Scientist: The target is a GNAT-family N-acetylglutamate synthase from Gammaproteobacteria, or possibly one domain of it: MNAPRPARMADASEIARLAGELGYPVDAATMVARLEALAADPRQCVCVIDREGALGGWIAVARRLSLEGGERVEITGLVVDSTVRRGGVGRSLAAAAEAWAREQGVGLVLVRSNVQRRASHPFYEGLGYVRNKSQHVYTRHLG

The starting binder is this nanobody: QVQLQESGGGLVQAGGSLRLSCAASGNTFRLASLGWYRQAPGKEREFVAAIYGGRIEFYADSVKGRFTISRDNAKNTVYLQMNSLKPEDTAVYYCASIFLRYWGQGTQVTVSS

Structure prediction before any mutation:
Amino acid sequence: MNAPRPARMADASEIARLAGELGYPVDAATMVARLEALAADPRQCVCVIDREGALGGWIAVARRLSLEGGERVEITGLVVDSTVRRGGVGRSLAAAAEAWAREQGVGLVLVRSNVQRRASHPFYEGLGYVRNKSQHVYTRHLG
Amino acid sequence: QVQLQESGGGLVQAGGSLRLSCAASGNTFRLASLGWYRQAPGKEREFVAAIYGGRIEFYADSVKGRFTISRDNAKNTVYLQMNSLKPEDTAVYYCASIFLRYWGQGTQVTVSS
């Protein structure tokens, strides 16, 4: 298994393919635009793992600041190719995210895991994450 | 600014060993994730080994069991211990910061058959 590395523009179509496996279909051109925006923001990082000419997975993290909680790093997405699960790709990506957080000077990493995706709870608990709370997400489209 | 300087390269016979060093200088407060890469003539630069957060080690399959990466925090130095060297390990070896993308100038390793 290869080491995690920062994403490049050339990774866009593979990142998009994997986003579709997570349930978020997106075309490659849209992903290029997203990667350009993320690369320009020093408070964000996307890491990938290469596998046999493709990607085995990716992780996205952002440094967040809140008035009441201060700084933390949030895992905003973690995707592992379904064909290479149980090979340590997810663990390796999480390790890269935590290393990046330490380099940001931030000692707290959090993730908001979909309660319907039950497999992710044992995964994060196995990495030493502690379940904190459950929250509802409310949205409103502004027209 | 961060500067990375490799040392320890040279000529060695197949089966021999070398230890490469990567000394970091400048603002190294946040420099916890470093890697080694290599480039042979006419080939693309390839990953060799990395240490994330000073703790988690990764190795290319071609070097597993033969190479070991380690970090000395007191000296701000990352090492690559290379054992059982083969002619195909001949390359310029580069040290790099993983998240900040700083690169050293490289050190030549030549393994004679």

With residues numbered sequentially along each chain, not by an antibody scheme, where do the two meet?

Colleague: Along the target's helical stretch from Ser92 to Gln104 and its nearby N-terminal loop. The binder's CDR1 hydrogen-bonds to target Glu103, CDR2 lies across the loop and helix, and Phe99 of CDR3 rests against target Trp100. All structures and effects on binding here are computed, not measured, and reflect how a structure prediction model rates the interface.

Scientist: The first round changes binder Phe58 to Leu, in CDR2. What happens?

Colleague: A large predicted loss. Phe58 lies against the target's Ala3, Pro4 and Ser92, and with leucine the model cannot place the binder reliably. A broad, flat ring probably bridges loop and helix better than a smaller, branched side chain.

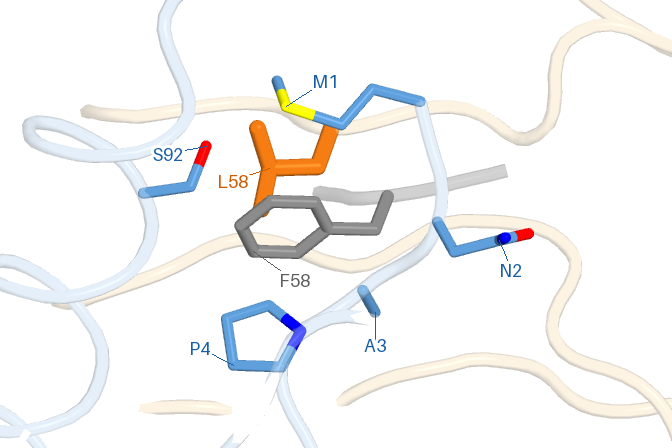
Phe58 to Leu near target Ala3, Pro4 and Ser92, with the old side chain gray, the new one orange and target residues blue. Here and below, any dashes link polar atoms that lie close in one sampled model; the description keeps to bonds found in a majority of the models.

Scientist: What about Tyr52 to Phe together with Gly54 to Val, both in CDR2?

Colleague: The pair ranks higher and becomes the running best. Position 52 gives up a hydrogen bond to the backbone of target Pro4, still packs against Pro4, Ala96 and Ala99, and adds Ala95. Position 54 makes no consistent contact before or after. In CDR1, Phe29 picks up target Arg102 and Val106, while Ala32 and Ser33 lose backbone bonds to Glu103. Phenylalanine plausibly suits its nonpolar surroundings, but neither change can be credited alone.

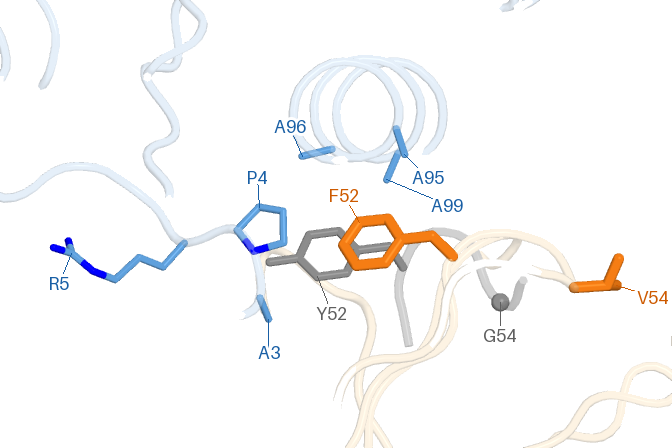
Tyr52 to Phe and Gly54 to Val, with target Pro4, Ala95, Ala96 and Ala99.

Scientist: From there, how does Phe52 to Lys fare?

Colleague: It scores far below the running best. The ring's packing on the target's proline and alanines gives way to an uncertain pose. Those side chains offer a charge no partner, which may be why lysine fits poorly.

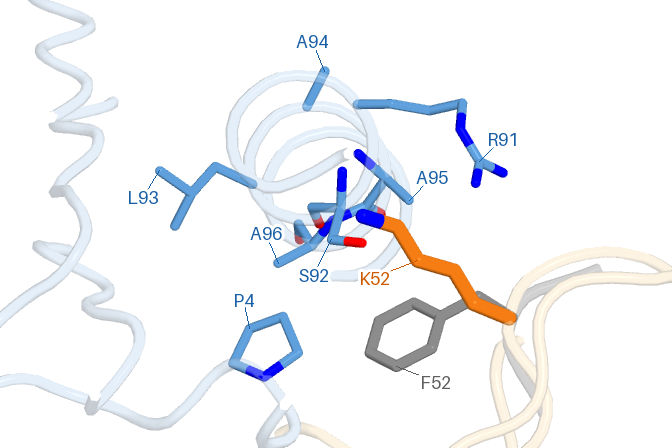
Phe52 to Lys, overlaid on the earlier pose, near target Pro4, Ala95 and Ala96.

Scientist: In CDR1, what does Phe29 to Glu do?

Colleague: It is predicted to be strongly deleterious. Phe29 covers target Arg102, Gly105, Val106 and Gly107, with a backbone hydrogen bond to Arg102. Glutamate only grazes that arginine, despite their opposite charges, and binder Ser97 and Ile98 lose hydrogen bonds to target Glu103. This spot seems to favor a wide hydrophobic surface over a potential salt bridge.

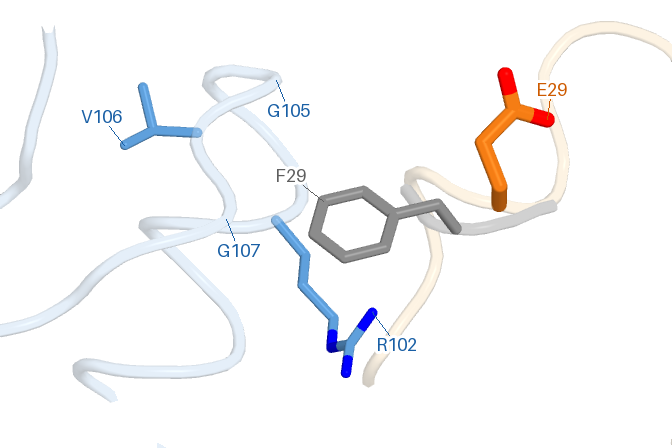
Phe29 to Glu beside target Arg102, Gly105, Val106 and Gly107.

Scientist: And binder Tyr102 to His, in CDR3?

Colleague: That ranks much lower. The tyrosine only brushes target Glu103, and histidine has no stable contact. Farther off, binder Phe29 loses its bond to target Arg102 and its packing on Val106 and Gly107. The direct contacts don't explain so large a drop; perhaps the tyrosine supports the binder's own loops.

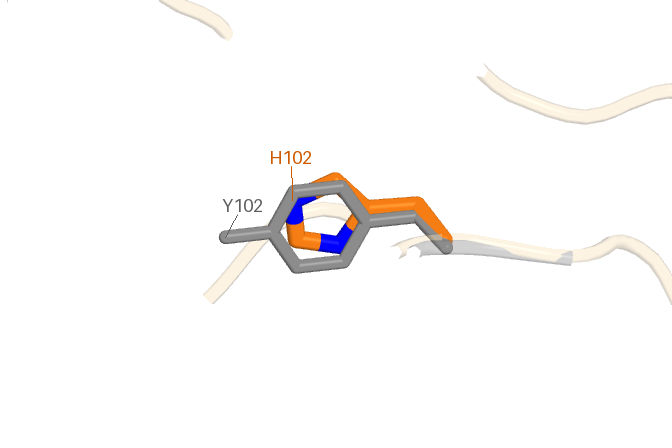
Tyr102 to His, with the old binder overlaid on the new pose and no target residue near enough to draw.

Scientist: Staying in CDR3, what comes of Ile98 to Glu?

Colleague: A steep predicted loss, with no dependable pose. Ile98 hydrogen-bonds to target Glu103 through its backbone, which glutamate could also do in principle. The likelier trouble is the side chain, bringing negative charge near an acid or disturbing the loop's shape.

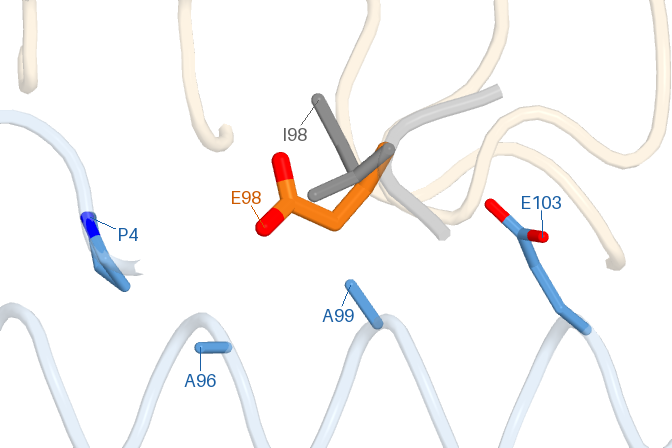
Ile98 to Glu near target Pro4, Ala96, Ala99 and Glu103.

Scientist: Back at position 29, what about Phe29 to Trp?

Colleague: It is predicted to be neutral, so phenylalanine stays. Tryptophan keeps the backbone bond to target Arg102 and covers the same patch through Gly107. Set beside the glutamate result, this suggests that an aromatic face is useful here but extra size adds nothing.

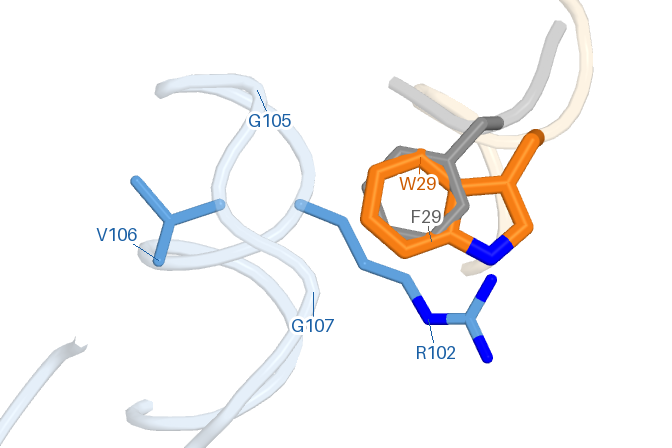
Phe29 to Trp against target Arg102, Gly105, Val106 and Gly107.

Scientist: The next round is Ala32 to Val, in CDR1. How does it compare?

Colleague: It scores above the running best and takes its place. Alanine touches only target Arg102, whereas valine also reaches Ala99 and Glu103 and makes a backbone hydrogen bond to Glu103. Binder Ser33 regains its own backbone bond there, and Phe47 and Tyr59 engage target Asn2 and Met1, respectively. Binder Phe29 lets go of Arg102 and Val106. Valine's extra methyl groups may fill a gap and seat CDR1 against the helix.

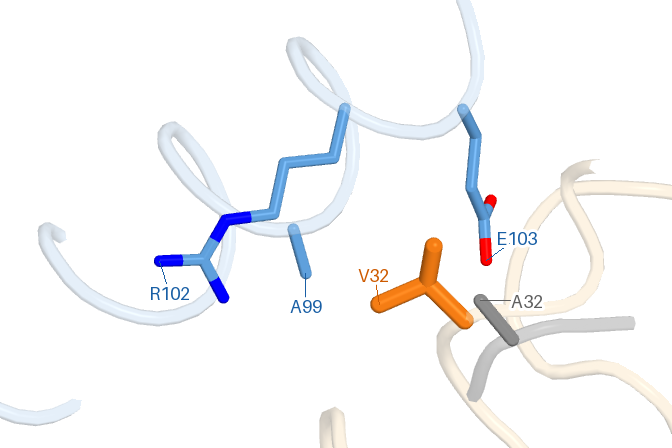
Ala32 to Val, with the old binder overlaid on the new pose, beside target Ala99, Arg102 and Glu103.

Scientist: With valine in place, what does binder Leu100 to Lys do in CDR3?

Colleague: It ranks about level and is not carried forward. Leucine packs against target Glu103, while lysine hardly meets it, so the opposite charges yield no evident salt bridge. Binder Val32 loses its hold on target Ala99 and Glu103 as Phe29 returns to Arg102, a trade that may roughly balance.

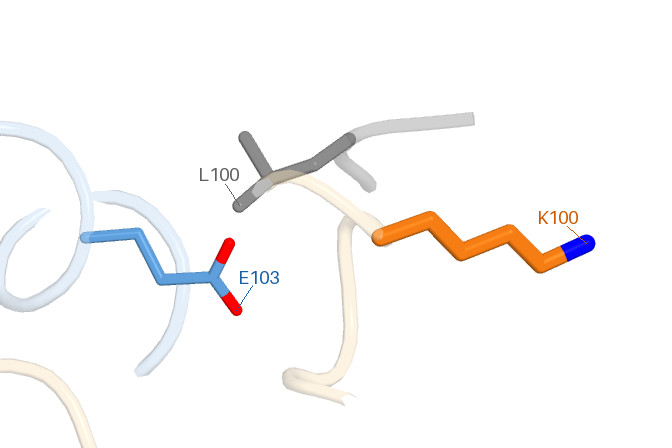
Leu100 to Lys beside target Glu103.

Scientist: And Leu100 to Asp?

Colleague: That is a predicted loss. Leucine's packing is replaced by a negative charge close to target Glu103, and binder Phe52 slips off target Ala95. Since lysine is tolerated, repulsion between the acids is a likelier cause than charge in general.

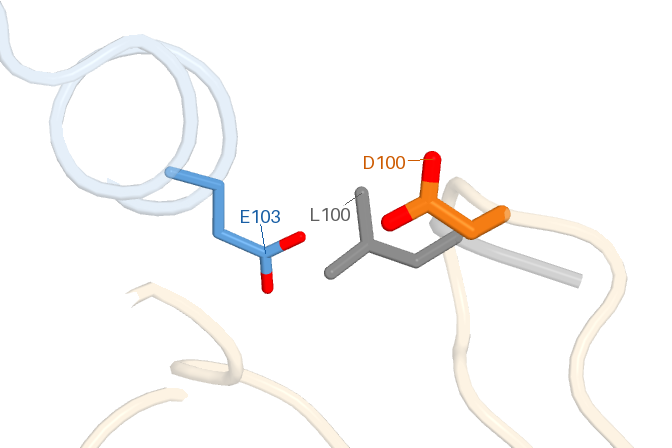
Leu100 to Asp beside target Glu103.

Scientist: How about Phe52 to Leu combined with Phe58 to Tyr?

Colleague: Together they rank far lower. Leu52 retains target Ala95 and Ala96 but no longer reaches Pro4 or Ala99. Tyr58 gains a hydrogen bond to target Ser92 and loses contact with Asn2, while binder Val32 comes away from the helix. Reduced packing may outweigh the new bond, though the two changes cannot be separated.

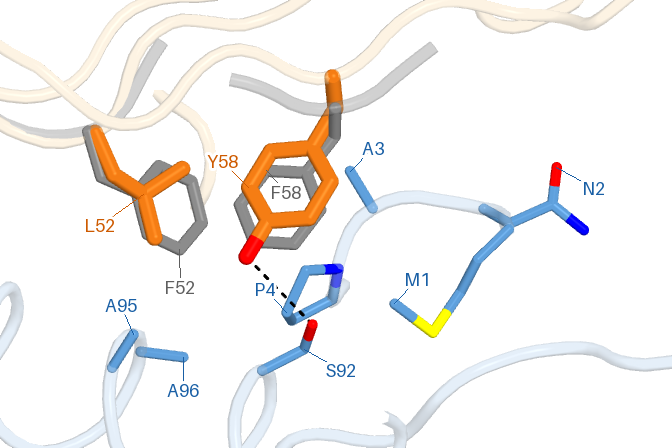
Phe52 to Leu and Phe58 to Tyr, with target Asn2, Pro4, Ser92, Ala95 and Ala96.

Scientist: What follows from Phe52 to Asp alone?

Colleague: It is predicted to be highly deleterious. Where the ring spans target Pro4, Ala95, Ala96 and Ala99, aspartate only skims Ser92 and Ala95. The binder shifts, and its Arg30 and Val32 lose contacts with target Glu103. Given the lysine result, this nonpolar patch appears to reject either charge.

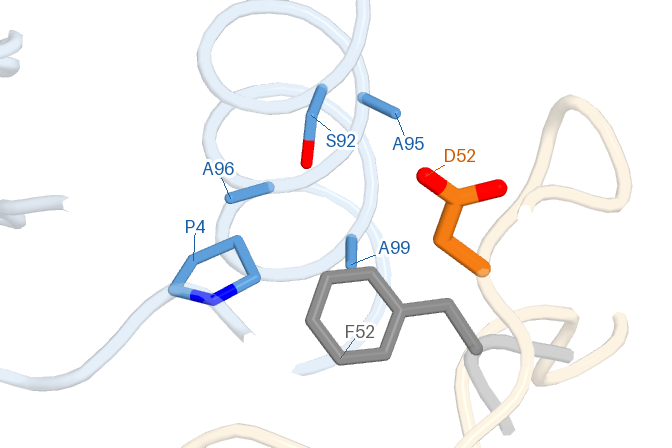
Phe52 to Asp near target Pro4, Ser92, Ala95, Ala96 and Ala99.

Scientist: In CDR3, what about binder Phe99 to Asp?

Colleague: The variant scores far below the running best. The ring nestles among target Pro6, Cys45, Cys47, Ala96 and Trp100, and with aspartate no convincing pose emerges. A short, charged side chain would presumably leave that hydrophobic space unfilled and be costly to bury.

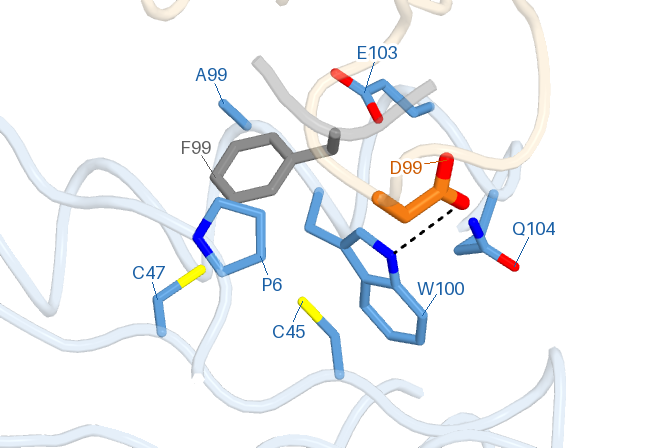
Phe99 to Asp near target Pro6, Cys45, Cys47 and Trp100.

Scientist: And Ser33 to Ala, in CDR1?

Colleague: A predicted gain, making this the running best. Serine bonds to target Glu103 through both side chain and backbone, and alanine keeps just the backbone bond. Elsewhere, binder Phe52 adds target Ala3, Phe99 adds Arg5, and Arg101 reaches Pro6. The hydroxyl may not repay the cost of leaving water, or its removal may let the binder settle closer to the N-terminal loop.

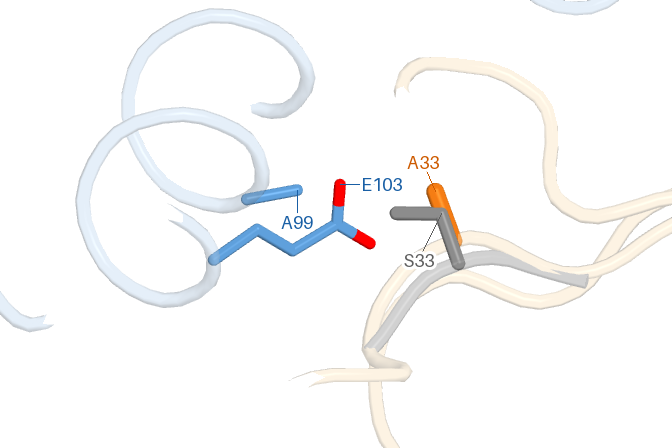
Ser33 to Ala beside target Ala99 and Glu103.

Scientist: On that background, what does Leu31 to His do in CDR1?

Colleague: It ranks much lower. Leucine makes only glancing contact with target Glu103, and histidine packs on Arg102 instead. But binder Val32 and Ala33 both lose their backbone bonds to Glu103, so the new contact may come at the price of displacing the loop.

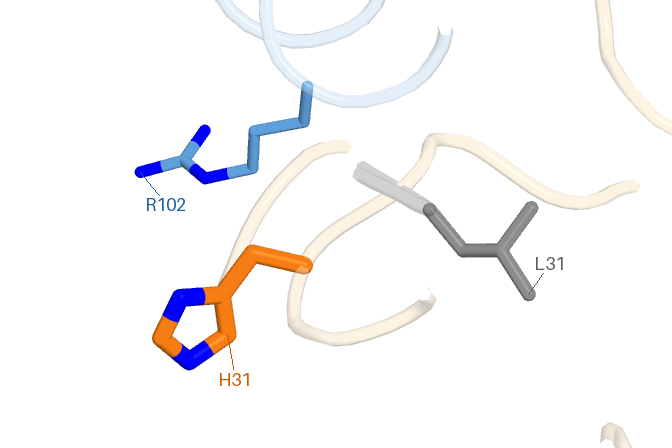
Leu31 to His, with the old binder overlaid on the new pose, beside target Arg102.

Scientist: How does Phe58 to Leu fare in the present design?

Colleague: It brings a large predicted loss, as before. The ring now covers target Asn2 along with Ala3, Pro4 and Ser92, and leucine again leaves the pose unresolved. The gains made elsewhere apparently cannot substitute for it.

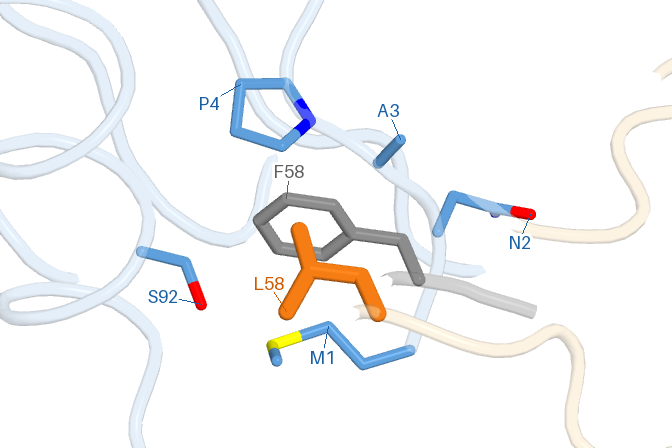
Phe58 to Leu near target Asn2, Ala3, Pro4 and Ser92.

Scientist: Which design comes out best overall?

Colleague: The one carrying Tyr52 to Phe, Gly54 to Val, Ala32 to Val and Ser33 to Ala. It ranks far above the start, with a confidently predicted interface, and its sequence is: QVQLQESGGGLVQAGGSLRLSCAASGNTFRLVALGWYRQAPGKEREFVAAIFGVRIEFYADSVKGRFTISRDNAKNTVYLQMNSLKPEDTAVYYCASIFLRYWGQGTQVTVSS

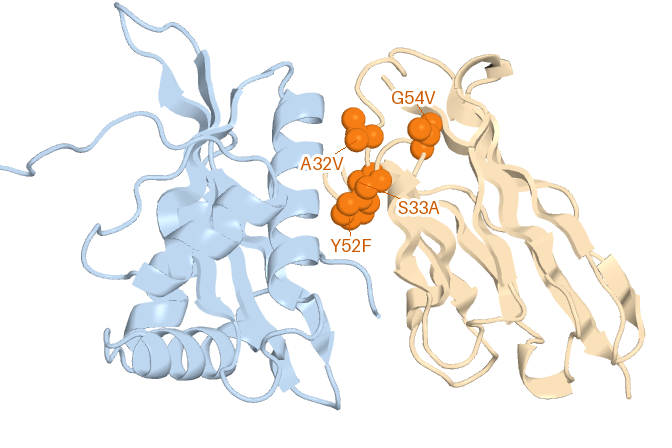
The final complex, with the target pale blue, the binder pale orange and side chains that differ from the start as orange spheres.

Scientist: So what does this target want from a binder?

Colleague: The predictions favor aromatic rings at binder positions 52, 58 and 99, where the target's N-terminal loop meets its helix. Phe52 covers target Pro4 and the helical alanines, Phe58 spans Asn2 to Pro4 and Ser92, and Phe99 sits by Pro6, Cys47 and Trp100. Around target Glu103, they favor backbone hydrogen bonds from compact nonpolar residues, valine at binder position 32 and alanine at 33. Position 29 accepts phenylalanine or tryptophan, and position 100 leucine or lysine.

They disfavor either charge at binder position 52, acids at 29, 98, 99 and 100, and leucine at 58. They also favor keeping binder Leu31 and Tyr102 over histidine, even though neither makes much direct contact with the target.